The target is a DUF1904 domain-containing protein.

Target sequence: MPHIVFRGITTEQLKHISKPLVEELAEICECGTDNFTLELPSSTFVFNGEEIEAFPLIEVKWFERGQEIRNRFAKAITTYVMDFGLPEVEVVFTVFTESAYYINGKHCAS

Starting nanobody, numbered sequentially rather than by an antibody scheme: DVQLQESGGGLVQAGGSLRLSCAASGSVFDFLAMGWWRQAPGKEREFVARIDDDGYTFLADSVKGRFTISIDSAENTLALQMNRLKPEDTAVYYCFAVANRAYWGQGTQVTVSS

Predicted starting complex, target first:
């Protein structure tokens, strides 16, 4: 269940890429597109006491699938987001622990 | 300081084929990925295809089975083979490459007549 949080882009930008992006990520993971959650929270970037121009910062929260799959995820996300003309796209990964992830009160560990 | 130049666009009848090429020039880079987007009049740019540095490819659902993306390593050129073209494929096709940033070509027009 990858959960992907986007910052530094607009709602319209995310909507425009979301379908091909999720289709590609689902193919990479060999799973259904309904396993993906895309989220765009409101955020303010602050540096050295000042609000600064936002840059794309994307966090992938997922169950680990190894370095090769991670590289493909990062490339896919970067490719779709760089189309918006920003000079730098950052993608970071956070790994879920199965016994700590609950759906309707049941954790994902067997 | 990388320049991308597309070629191979033109006018073709529906059901026909075209082969687009994209040559990279300037500073030598290890690209992470190369690919194609397209833009029809009055529409946003639309993803078409990508090929990664390890040979993995992904094509948009609308072109799967009809288009093939490849890199000619001997000539360091990206190609897009477009078969069974439809009027809906009419667009300006842009080459892109990803390294330390995204690089874009100026585009080549593809027009598919019915």
């Amino acid at each position: 269940m990858p959960h992907i949080v986007f910052r530094g882009i607009t709602t319209e930008q995310l909507k425009h890429i979301s379908k091909p992006l999720v289709e590609e990520l689902a193919e990479i993971c060999e799973c259904g597109t309904d396993n993906f959650t895309l989220e765009l929270p409101s955020s303010t970037f602050v540096f050295n006491g000042e609000e600064i121009e936002a840059f794309p910062l994307i966090e992938v929260k997922w169950f680990e699938r190894g370095q090769e799959i991670r590289n493909r995820f990062a490339k896919a996300i970067t490719t779709y987001v760089m189309d918006f003309g920003l000079p730098e796209v950052e993608v970071v990964f956070t790994v879920f622990t199965e016994s700590a992830y609950y759906i309707n009160g049941k954790h994902c560990a067997s | 300081d990388v320049q991308l130049q597309e070629s191979g666009g033109g006018l073709v009848q529906a059901g026909g084929s075209l082969r687009l090429s994209c040559a990279a020039s300037g500073s030598v880079f290890d690209f992470l990925a190369m690919g194609w987007w397209r833009q029809a009049p009055g529409k946003e740019r639309e993803f078409v295809a990508r090929i990664d540095d390890d040979g993995y490819t992904f094509l948009a659902d609308s072109v799967k089975g009809r288009f093939t993306i490849s890199i000619d390593s001997a000539e360091n050129t990206l190609a897009l083979q477009m078969n069974r073209l439809k009027p809906e494929d009419t667009a300006v096709y842009y080459c892109f490459a990803v390294a330390n940033r995204a690089y874009w070509g100026q585009g080549t027009q593809v027009t598919v007549s019915s």

Nothing here was measured: the structures and the effects on binding are all computational predictions.

When F58R/R101S was made in the starting nanobody, predicted binding to the target went down. F58, in the binder's CDR2, had packed against the target's E23, E24 and E27, while R101 in CDR3 had only grazed the target's M82. An arginine might seem a natural partner for those glutamates, but the variant had no reliable pose, and the loss could not be assigned to either swap. The starting design remained the template.

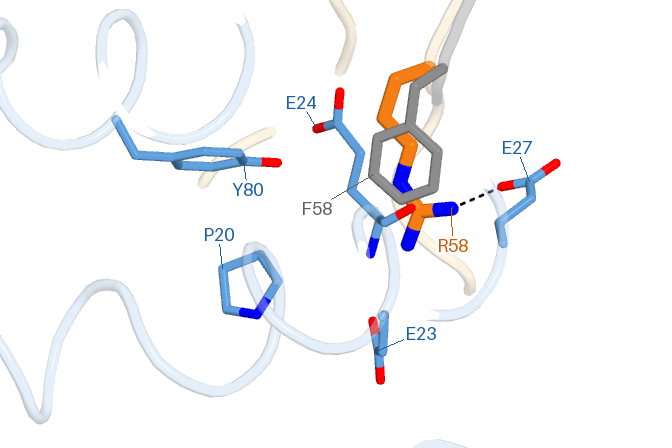
F58R near the target's E23, E24 and E27, with the old side chain in gray, the new one in orange and target residues in blue. Each close-up shows one of several predicted models, with close polar atoms joined by dashes; the text follows the consensus of the predictions, so the two can differ.

Introduced into the template, Y56E produced a loss in predicted binding. The binder's Y56, also in CDR2, had rested against the target's R72. Glutamate could in principle pair with that arginine, but it gives up the broad face of the ring and adds negative charge near the target's E24 and E27. Either might explain the loss, though the pose was too uncertain to say. The swap was dropped.

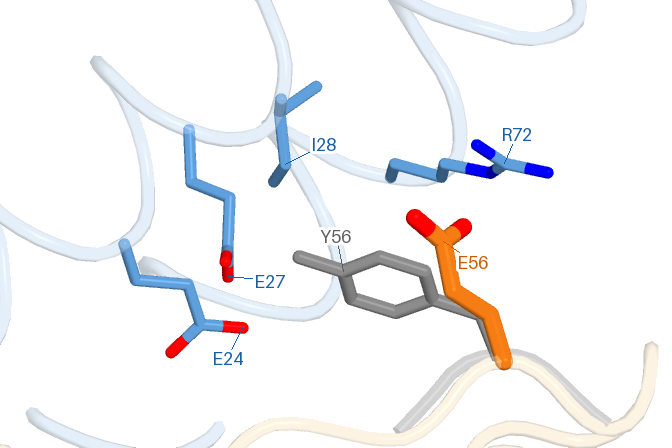
Y56E, laid onto the earlier design's pose, with the target's E24, E27, I28 and R72.

Under Y56R/V98T, the modelled affinity moved downward. This step put a positive charge where the tyrosine had met the target's R72, and a hydroxyl where V98 in CDR3 had packed on the target's M82. Repulsion between the arginines was a plausible cause, but with paired swaps and no dependable pose it remained a guess. The template was unchanged.

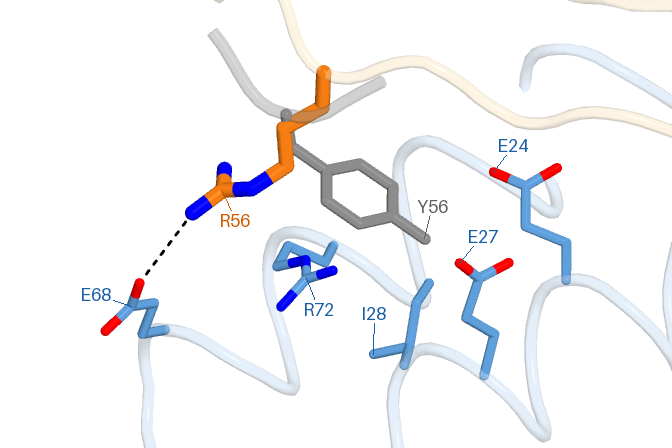
Y56R among the target's E24, E27, E68 and R72.

The takeaway for R101S alone: predicted binding improved greatly. The arginine had only brushed the target's M82, and the serine held no steady contact at all. The gains appeared elsewhere, as hydrogen bonds from the binder's W37, E44 and Y56 to the target's D83, H16 and E24, respectively. Removing a long, charged side chain may have let the whole nanobody settle more comfortably. This became the template, and the result cast suspicion on F58R for the loss in the first step.

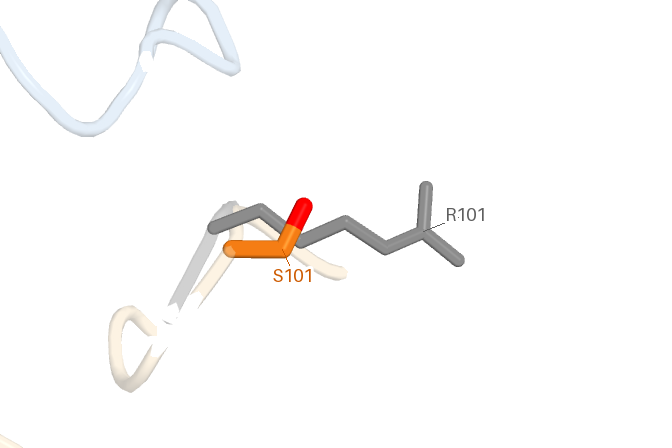
R101S, with the old binder laid onto the new pose and no target residue near enough to draw.

With V98T/A102G made in this template, predicted binding went up. Threonine is about the size of valine, and at position 98 it kept the packing on the target's M82, added packing on T79 and hydrogen-bonded to D83. The binder's A102 had leaned on that same aspartate, whereas G102 formed a backbone-to-backbone hydrogen bond with the target's M82.

Nearby, the binder's S101 now bonded to the backbone of the target's G85, and W104 traded its packing on D83 for a bond to that residue's backbone. The hydrogen bonds from the binder's W37 and E44 disappeared. CDR3 seemed to fit more closely against the end of the target's helix, although neither swap could take the credit alone. Both were carried forward.

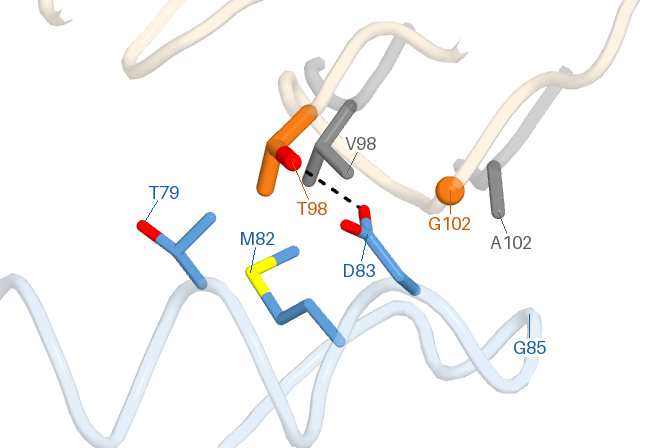
V98T/A102G beside the target's T79, M82, D83 and G85.

Putting R50A into the new template produced a large loss in predicted binding. R50, in CDR2, had formed a salt bridge with the target's E24 and packed on T79. Alanine has neither the charge nor the reach to do the same, which probably explains why no convincing pose emerged. The template kept its arginine.

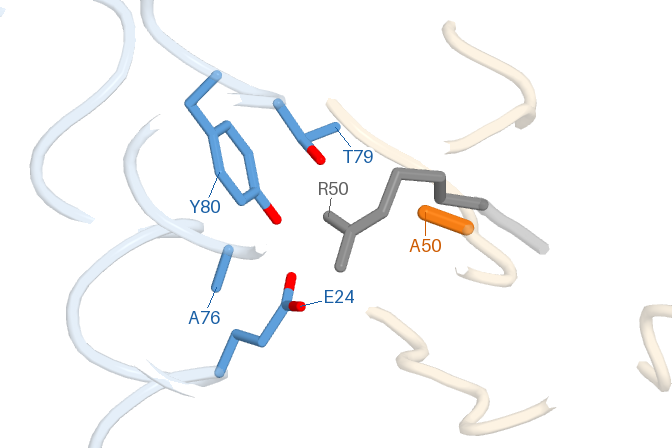
R50A with the target's E24, A76, T79 and Y80.

Under F58R, this time on its own, the computed affinity moved sharply downward. The phenylalanine's packing on the target's E23, E24 and E27 gave way to an unresolved pose. Glutamates carry a short hydrocarbon stretch beneath their charged tips, and a flat ring can lie across such surfaces. That fit apparently mattered more than an opposite charge, and F58 stayed.

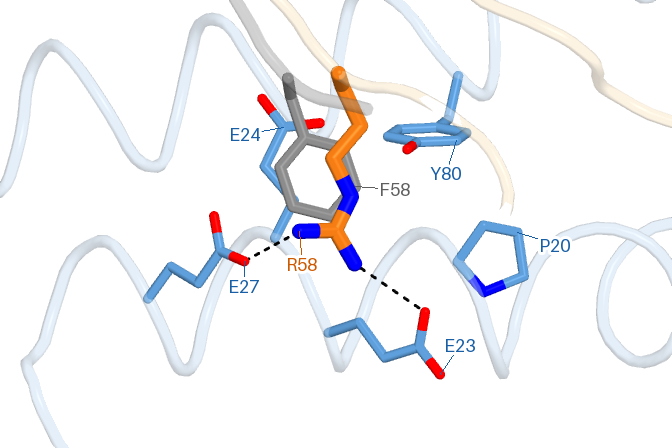
F58R against the target's P20, E23, E24, E27 and Y80.

For D54E/G102S, the verdict was that predicted binding deteriorated. D54 in CDR2 had made salt bridges with the target's R72 and K75, but the longer glutamate barely reached K75. S102 still hydrogen-bonded to the backbone of the target's M82, though the backbone-to-backbone link made by glycine was gone.

The binder also lost the salt bridge from D52 to the target's R72 and the hydrogen bonds from Y56 and S101. New contacts from its E44 and R50, to the target's H16 and Y80, evidently did not compensate. Both swaps were conservative, either could have disturbed the fit, and neither was kept.

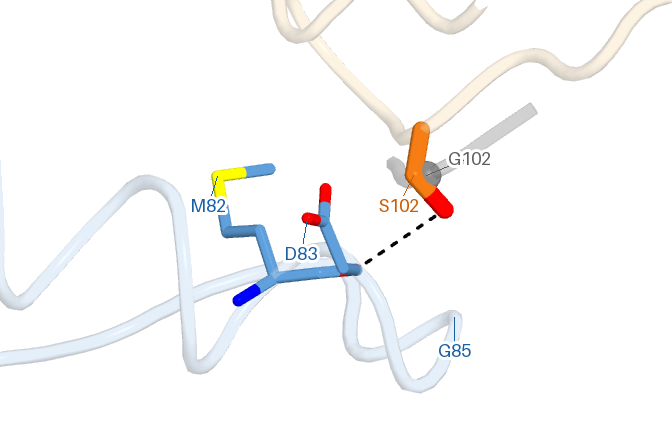
G102S beside the target's M82, D83 and G85.

When S101W was made, predicted binding went down steeply. The tryptophan packed on the target's G85 and P87 in place of serine's hydrogen bond, and the binder's E44, R45 and W104 picked up contacts too. However, the neighboring G102 lost its backbone bond with the target's M82. A bulky group at 101 may have pried CDR3 out of its close fit, so the template retained serine.

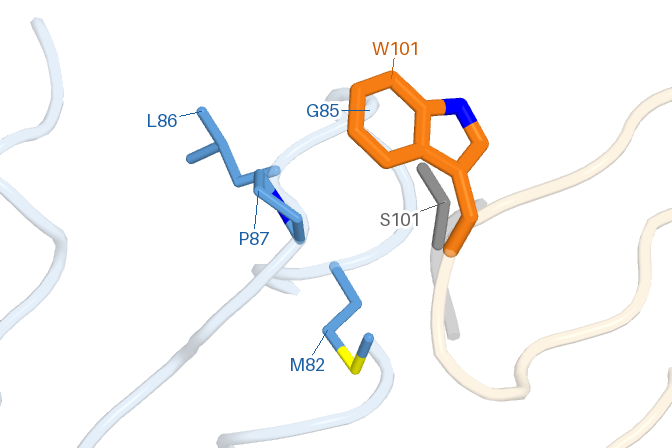
S101W near the target's M82, G85, L86 and P87.

Introduced into the template, F96A produced a heavy loss in modelled binding. F96, at the base of CDR3, had packed against the target's D83, and without its ring the complex had no trustworthy pose. The phenylalanine may both cover that part of the target and brace the binder's own loop, jobs that a methyl group could hardly do. The swap was discarded.

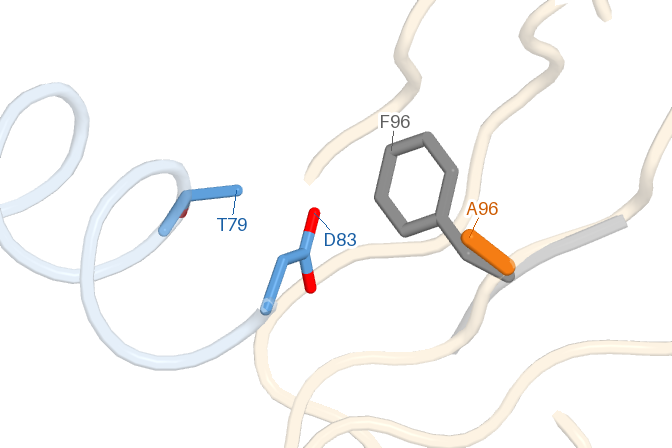
F96A with the target's T79 and D83.

Under A33P/G102L, the predicted affinity fell a long way. A33 in CDR1 had lightly touched the target's T79, and G102 had supplied the backbone bond to the target's M82. Proline restricts the backbone and removes an amide hydrogen, while leucine adds bulk where the chains had come close. Either could have done harm, and the uncertain pose did not distinguish them. Neither entered the template.

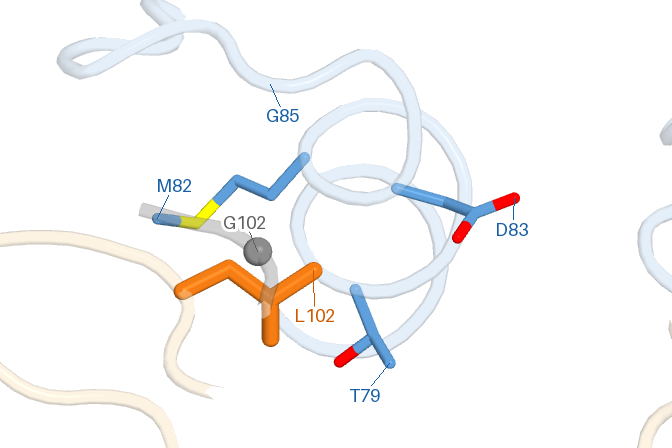
G102L near the target's T79, M82, D83 and G85.

The upshot of D52N/S101N was that predicted binding deteriorated badly. In CDR2, the neutral N52 still packed on the target's K75 but lacked aspartate's salt bridge with R72. N101 merely skimmed the target's M82, L86 and P87, without serine's bond to G85.

The binder's D54 also lost its salt bridge with the target's K75, and Y56 and T98 lost hydrogen bonds, while W37, E44 and R45 gained contacts. Less negative charge in CDR2 and more bulk at 101 were both plausible causes. The template stood.

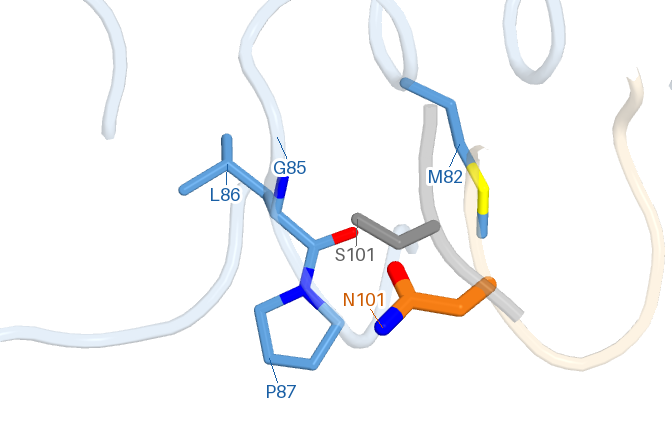
S101N with the target's M82, G85, L86 and P87.

With F58T in the binder, predicted binding dropped substantially. Threonine is too short to span the target's E23, E24 and E27 as phenylalanine had, and no pose could be assigned with confidence. Since a long charged residue and a small polar one had both fared poorly here, the ring itself looked important. It stayed in the template.

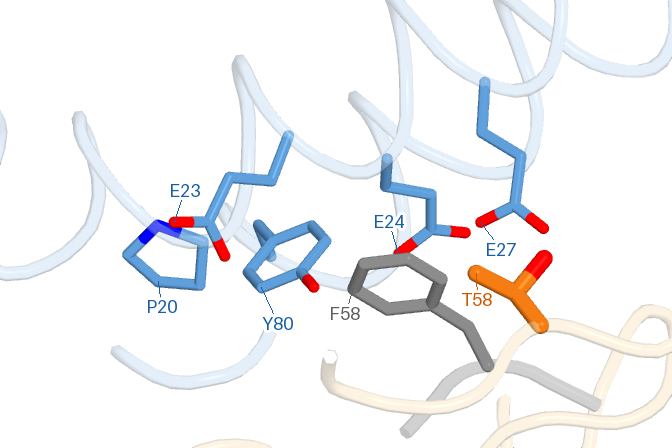
F58T facing the target's P20, E23, E24, E27 and Y80.

Introduced into the template, S101G produced essentially no net change in predicted binding. Glycine gave up the hydrogen bond to the backbone of the target's G85 and made only glancing contact with M82, G85, L86 and P87. Serine's advantage over arginine and tryptophan therefore probably came more from being small than from that bond. With nothing gained, S101 was retained.

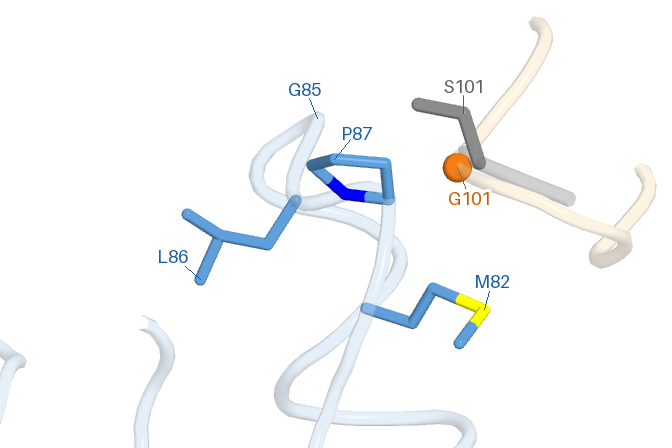
S101G beside the target's M82, G85, L86 and P87.

Under G102Y, the modelled affinity moved far downward. The tyrosine packed on the target's M82 and D83 and hydrogen-bonded to D83, which also gained contacts from the binder's W37 and R45. But the backbone bond at 102 vanished, along with the binder's F96 packing on D83, its D52 salt bridge to R72 and its Y56 bond to E24. The large ring seemed to make its own contacts at the expense of the wider fit, and glycine stayed.

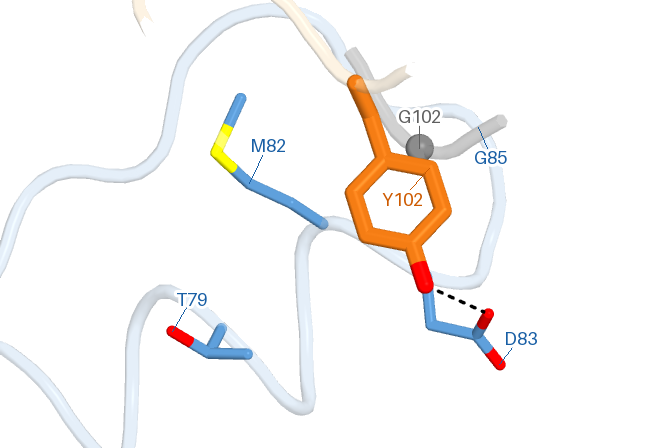
G102Y against the target's T79, M82, D83 and G85.

The takeaway for R50K: predicted binding improved. Lysine preserved the salt bridge with the target's E24 and packed on Y80, where arginine had packed on T79. The binder's W37 also gained packing on the target's P20. Meanwhile, its D52 and D54 lost their salt bridges with the target's R72, and Y56 lost its bond to E24.

That mixed exchange did not fully explain the gain. A slimmer side chain may simply have fitted better while keeping the charge and reach that alanine lacked. This variant became the template.

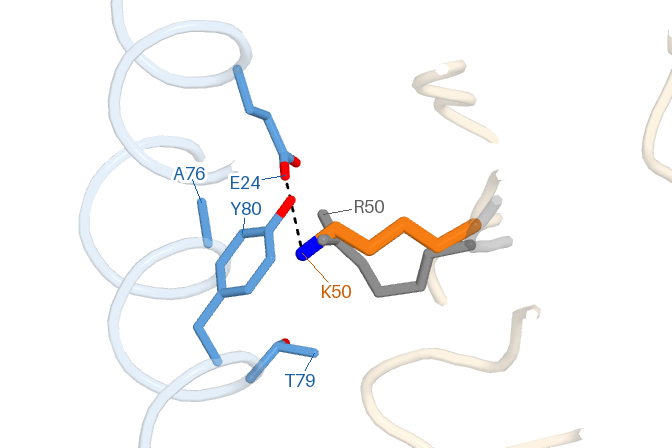
R50K with the target's E24, A76, T79 and Y80.

When D53Q/Y56R was made, predicted binding went down markedly. The binder's D53 had formed a salt bridge with the target's K75, and Y56 had packed on R72. Together the swaps made CDR2 less complementary in charge to this basic patch, a likely reason that no firm pose was found, though their separate effects were unknown. Both were left out.

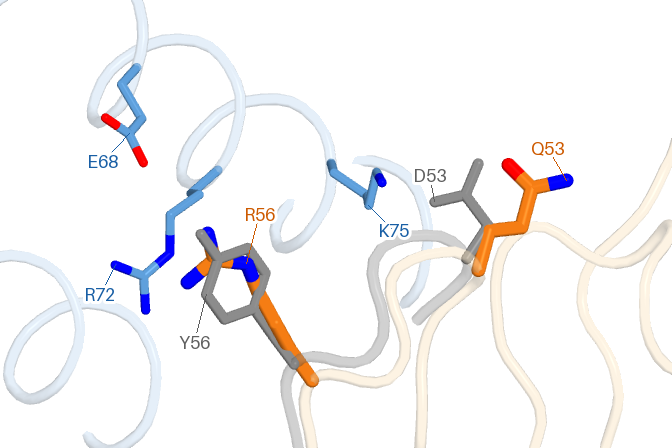
D53Q/Y56R near the target's E68, R72 and K75.

The best design overall carried R50K/V98T/R101S/A102G. It was predicted to bind far better than the starting nanobody, and its interface was modelled with confidence.

Final sequence: DVQLQESGGGLVQAGGSLRLSCAASGSVFDFLAMGWWRQAPGKEREFVAKIDDDGYTFLADSVKGRFTISIDSAENTLALQMNRLKPEDTAVYYCFATANSGYWGQGTQVTVSS

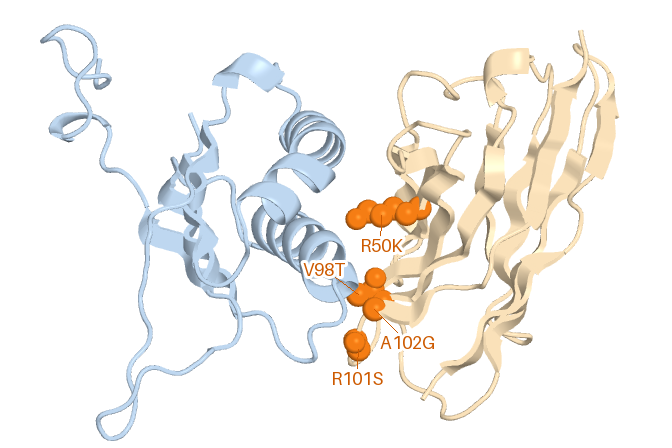
The whole final complex, with the target in pale blue, the binder in pale orange and the side chains that differ from the start as orange spheres.

For this target, the predictions favor a CDR2 that matches both the acidic and the basic patch. The target's E24 wants a long, positive partner at binder position 50, with lysine preferred to arginine, while the framework's K64 pairs with the target's E27. The binder's aspartates at 52, 53 and 54 gather around the target's K75, although changes to them were only tested alongside other swaps.

The predictions also favor keeping the binder's aromatic rings: Y56 on the target's R72, F58 across E23, E24 and E27, and F96 on D83. In the final model, the framework's W37 and F47 also covered the target's P20 and Y80.

Around the target's M82, D83 and G85, the favored CDR3 is compact, with threonine at 98 and glycine at 102, which arrived together, and serine or glycine at 101. The changes to avoid are adding bulk at 101 or 102, cutting 50 or 96 back to alanine, and trading the ring at 56 or 58 for a charge just because an opposite charge lies nearby.